The target is the phosphate-specific transport system accessory protein PhoU from Candidatus Enteromonas.

Target sequence: MENRVEKSLLSIRGQLTKLAFASVSALKKSKQALKTLDKPLCRQIIDGDAEIDAMEEALEKECFSVLLLDSPFAADFLFVSSSLKMITDLERIGDYAVDVAEEVFYLPEGQKLHLDDLELLFDYVLDLLSVAVDAFLNSDLEKARSLSRLDDKIDRLFVKVRQDIAKGLGEKSIDPEEGIVASLIAKYLERVADHAVNIGEWVDYAKTGAHQNS

Starting minibinder sequence: SEEKEEKREELERLKRMIEAAEELLEWVEENGKDDLRDLLDEYGDDFGDDHASLVKALLSFDSEEAAMKFIKNMLEIFKNYEKKLEEELKQ

All structures and effects on binding described here are computational predictions, not experimental measurements.

The first mutant combines M74R and I77L in the binder's fourth helix and is disfavored by the calculation. In the parent sequence, M74 rests on target F77 and S81, and I77 on target F64, L84 and K85. The mutant cannot be placed reliably on the target. A charge in this largely nonpolar patch may be costly, but so may the altered branching at position 77. Neither change is kept.

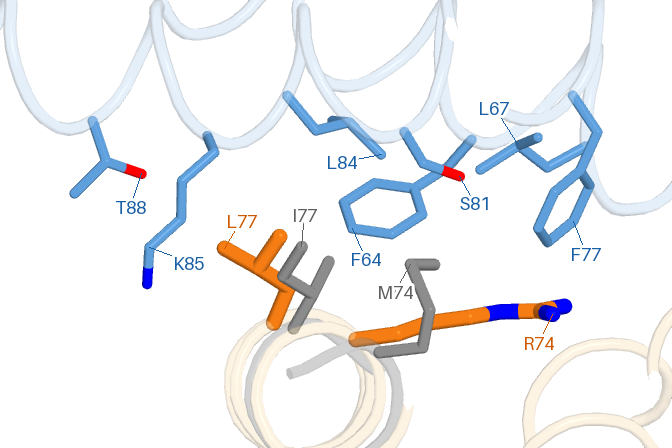
M74R and I77L near target F64, F77, S81, L84 and K85, with old side chains gray, new ones orange and target residues blue. Each close-up shows one of several predicted models, with close polar atoms joined by dashes; some don't hold up in repeat predictions, and the text doesn't count them.

K84H, farther along that helix, is expected to reduce affinity and is dropped. The lysine forms a salt bridge with target E60. No dependable model of the mutant complex emerges, but histidine, being shorter and mostly uncharged, would probably be a poor partner for the glutamate.

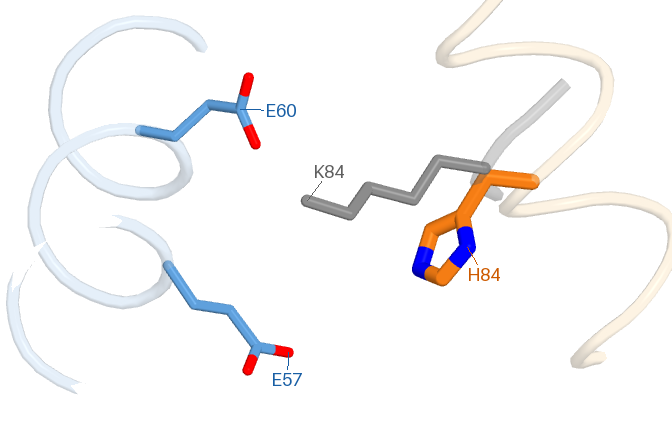
K84H beside target E57 and E60.

F61L, in the loop before the fourth helix, is strongly favored and gives the new parent sequence. Phenylalanine contacts target L78, T208 and G209, whereas leucine lies against L78 and Y205. The binder shifts: its R13 reaches target L68, its A57 meets target L78, and its S53 hydrogen-bonds to the backbone of target P72. In exchange, binder M74 leaves target F77, and binder E76 loses its salt bridge to target K85. The smaller side chain may let the whole binder settle more comfortably.

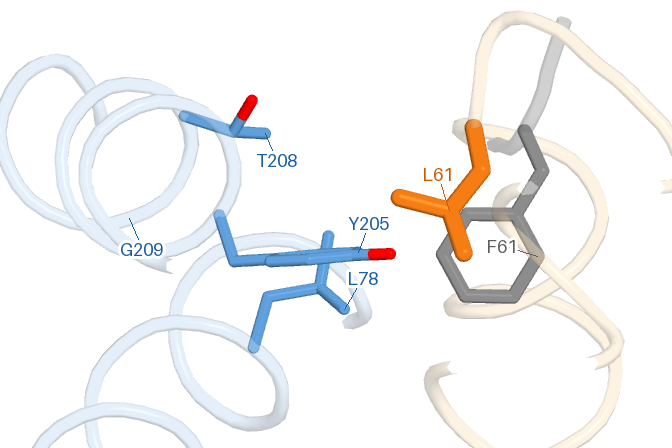
F61L with target L78, Y205, T208 and G209.

Pairing K15R in the first helix with L75I in the fourth is expected to reduce affinity sharply, so the parent sequence stands. Neither original residue touches the target steadily, and the mutant's binding mode is uncertain. The contacts do not explain this result.

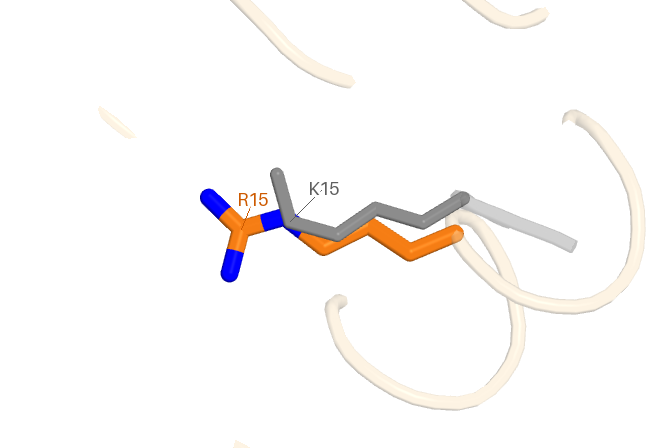
K15R, with no target residue near enough to be drawn.

The calculation strongly disfavors K69R with F78I, both in the fourth helix, and the pair is discarded. In the parent sequence, K69 forms a salt bridge with target E201 and F78 leans on target F64. Removing an aromatic partner of F64 could hurt, but there is no trustworthy mutant structure, and either change could be responsible.

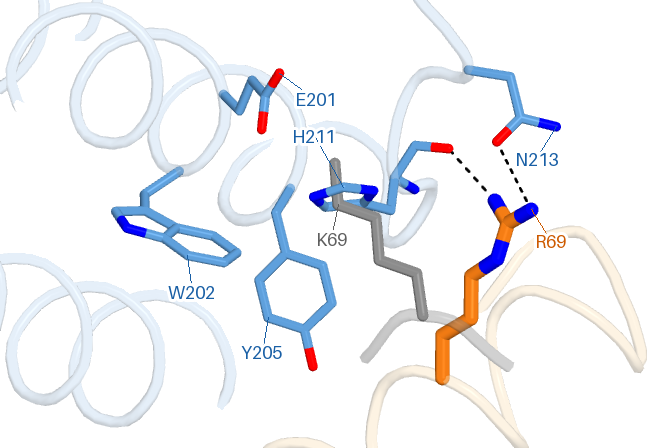
K69R near target E201, W202 and Y205.

F70D, also in the fourth helix, is strongly disfavored and is not retained. The phenyl ring sits among target F77, L78, S81, W202 and Y205. Although the mutant's position is unresolved, aspartate would presumably give up this packing and pay to shed water in a mostly hydrophobic site.

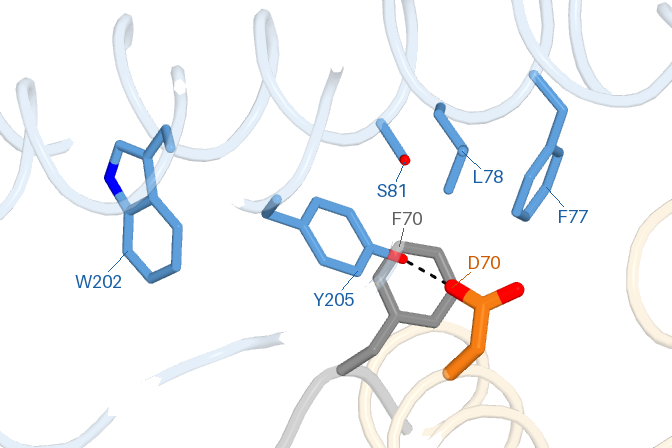
F70D among target F77, L78, S81, W202 and Y205.

The mutant carrying R13F in the first helix and S53L in the third is predicted to lose much affinity and is set aside. R13 lies along target L68 and L69, while S53 touches target F77 and hydrogen-bonds to the backbone of target P72. Leucine has no hydroxyl and needs more room, but with no convincing model of this complex, its effect cannot be separated from that of R13F.

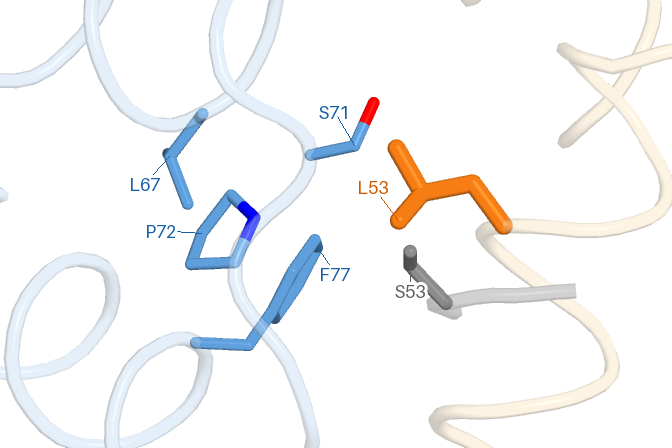
S53L near target L67, S71, P72 and F77.

S60L in the third helix and A66K in the fourth are together expected to enhance affinity, and both enter the parent sequence. Serine only grazes target L78 and T208, whereas leucine packs against A74, A75, L78 and Q212. K66 preserves the backbone hydrogen bond to target Y205, packs against that tyrosine and adds a salt bridge to target D204. Elsewhere, binder E10 and K69 gain contact with target L69 and Y205, respectively, and binder A57 leaves target L78. Wider nonpolar coverage and the new ion pair may both contribute.

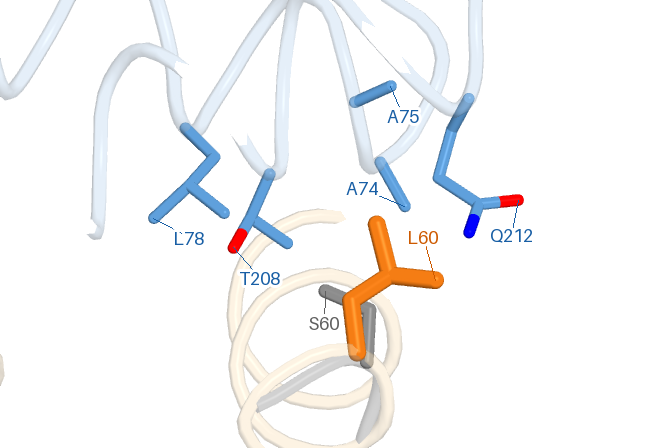
S60L with target A74, A75, L78, T208 and Q212.

Combining A57G in the third helix with the loop reversion L61F is strongly disfavored, and neither is carried forward. In the parent sequence, A57 touches target F77, and L61 touches target L78 and Y205. The mutant finds no well-defined placement. The result agrees with the earlier preference for leucine at 61, though glycine may also weaken the helix.

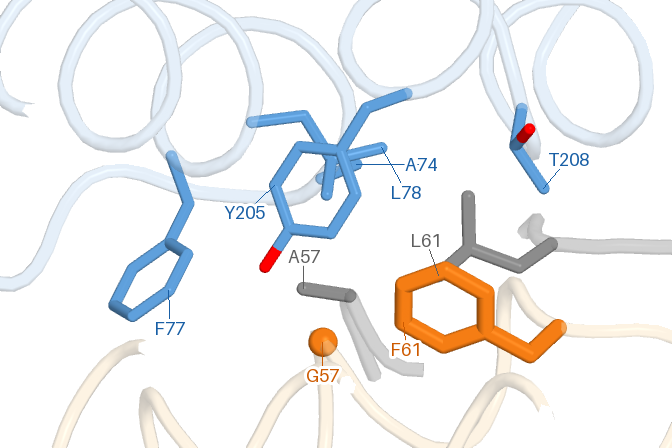
A57G and L61F near target A74, F77, L78, Y205 and T208.

On its own, K69R is expected to reduce affinity greatly and is rejected. Arginine keeps the salt bridge to target E201 but loses the lysine's packing against target W202 and Y205. Among other rearrangements, binder M74 also parts from target W202. Conserving the charge is apparently not enough, perhaps because the broad guanidinium group fits poorly beside these rings.

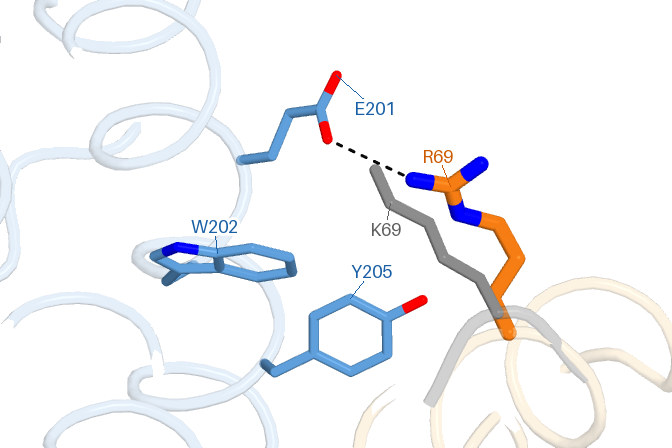
K69R beside target E201, W202 and Y205.

F70W with K84Y, both in the fourth helix, is strongly disfavored, leaving the parent sequence in place. Tryptophan retains the phenylalanine's hydrophobic neighbors and hydrogen-bonds to target S81. Tyrosine trades the salt bridge with target E60 for hydrogen bonds to target E57 and K61, along with packing on the latter. Meanwhile, binder L60, K69 and M74 lose contact with target Q212, Y205 and W202, respectively. The bulkier ring, the lost ion pair or both may outweigh the added hydrogen bonds.

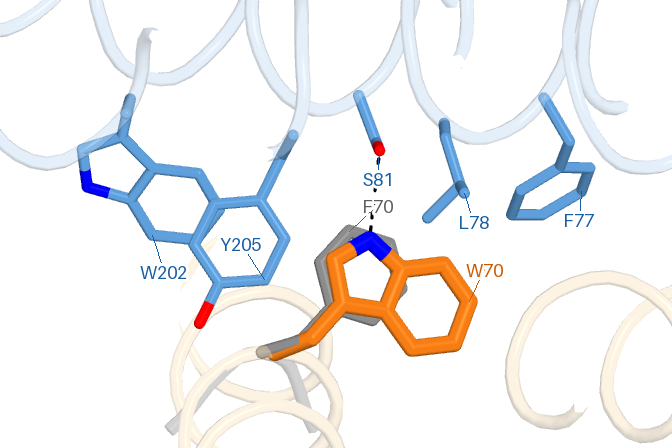
F70W among target F77, L78, S81, W202 and Y205.

K69F leaves predicted affinity about the same and is not adopted. Phenylalanine cannot form the salt bridge to target E201, yet it still lies against target W202 and Y205. Since arginine does the opposite and fares badly, packing on these rings seems to matter more here than charge.

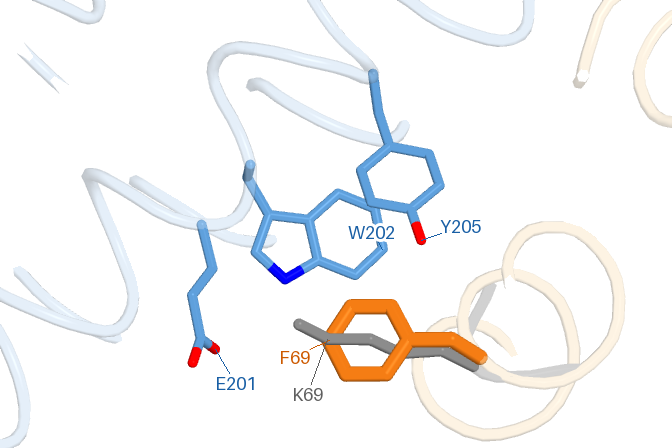
K69F beside target E201, W202 and Y205.

The calculation is essentially indifferent to E10I in the first helix combined with F70L in the fourth, so the parent sequence is unchanged. Isoleucine touches target L69, as glutamate does. L70 holds on to target L78, W202 and Y205 but not F77 or S81, while binder A57 picks up target A74 and L78. A smaller hydrophobic residue thus appears tolerable at 70, at least in this pairing.

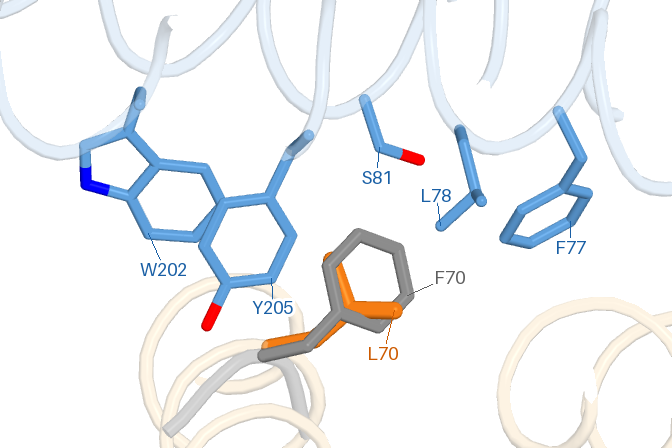
F70L among target F77, L78, S81, W202 and Y205.

E10M in the first helix, together with D50N in the third, is favored, and both changes are kept. Where glutamate contacts only target L69, methionine extends across F64, L68 and L69. Binder position 50 has no steady target contact before or after. A flexible nonpolar chain covering a hydrophobic patch is a plausible explanation, although a contribution from D50N cannot be excluded.

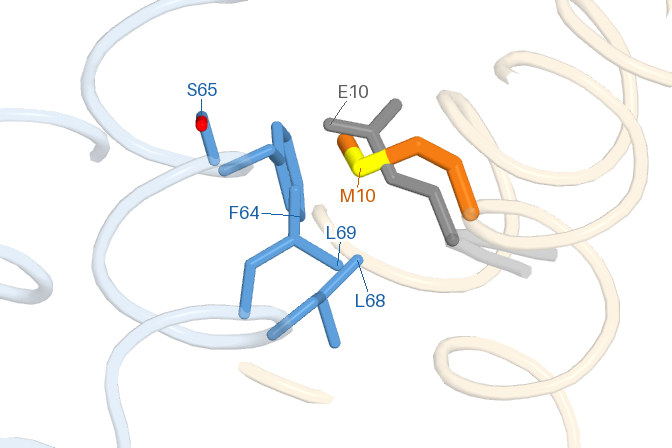
E10M near target F64, S65, L68 and L69.

E42K in the second helix with K56R in the third has no appreciable effect on expected affinity, and the parent sequence is retained. Position 42 makes no lasting contact with the target in either form. R56 packs against target A74, which lysine merely brushes, while binder K69 loses contact with target W202. These differences may simply offset each other.

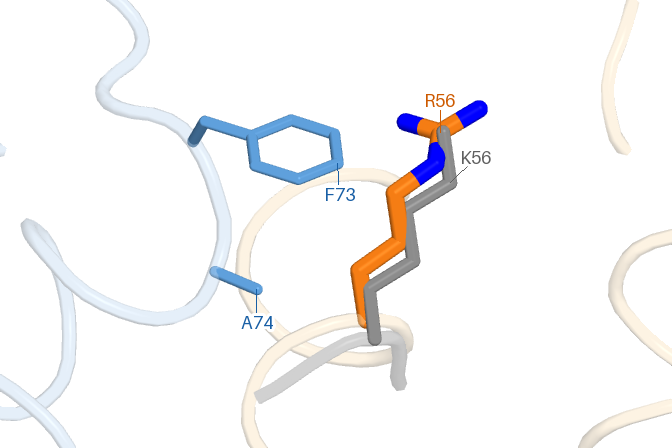
K56R beside target F73 and A74.

The best design overall carries E10M, D50N, S60L, F61L and A66K. It is strongly favored over the starting sequence, and its interface is modelled with confidence.

Final sequence: SEEKEEKREMLERLKRMIEAAEELLEWVEENGKDDLRDLLDEYGDDFGDNHASLVKALLLLDSEEKAMKFIKNMLEIFKNYEKKLEEELKQ

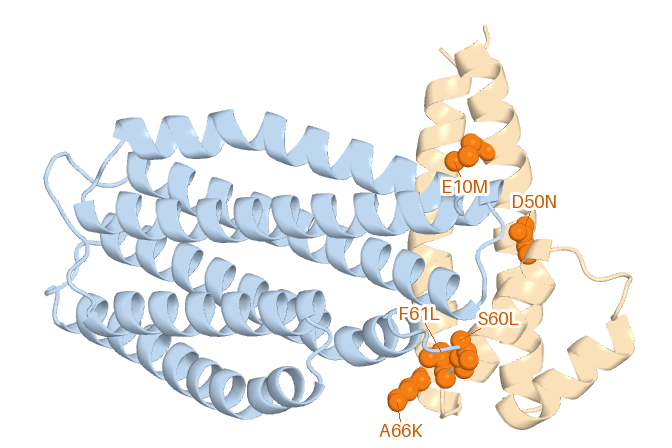
The final complex, with the target pale blue, the binder pale orange and the side chains that differ from the start as orange spheres.

The predictions favor a binder that covers two hydrophobic areas of PhoU. Around target F64, L68 and L69, the binder supplies M10, L14, M17, I77, F78 and Y81, with R13 adding packing and a hydrogen bond to the target backbone. Around target F77, L78, W202 and Y205, the preferred binder has leucine rather than phenylalanine at 61, leucine at 60, and phenylalanine or possibly leucine at 70. Binder position 69 appears to need a side chain that lies against the target's aromatic rings, as lysine and phenylalanine do. Lysines at binder positions 66 and 84 complement target D204 and E60.

The calculations argue against aspartate at binder position 70, arginine at 69 and histidine at 84. Less certainly, because these changes appear only in pairs, they also discourage arginine at 74, tryptophan at 70, leucine at 53 and glycine at 57. Overall, they favor closely fitting nonpolar side chains, supported by salt bridges that leave this packing intact.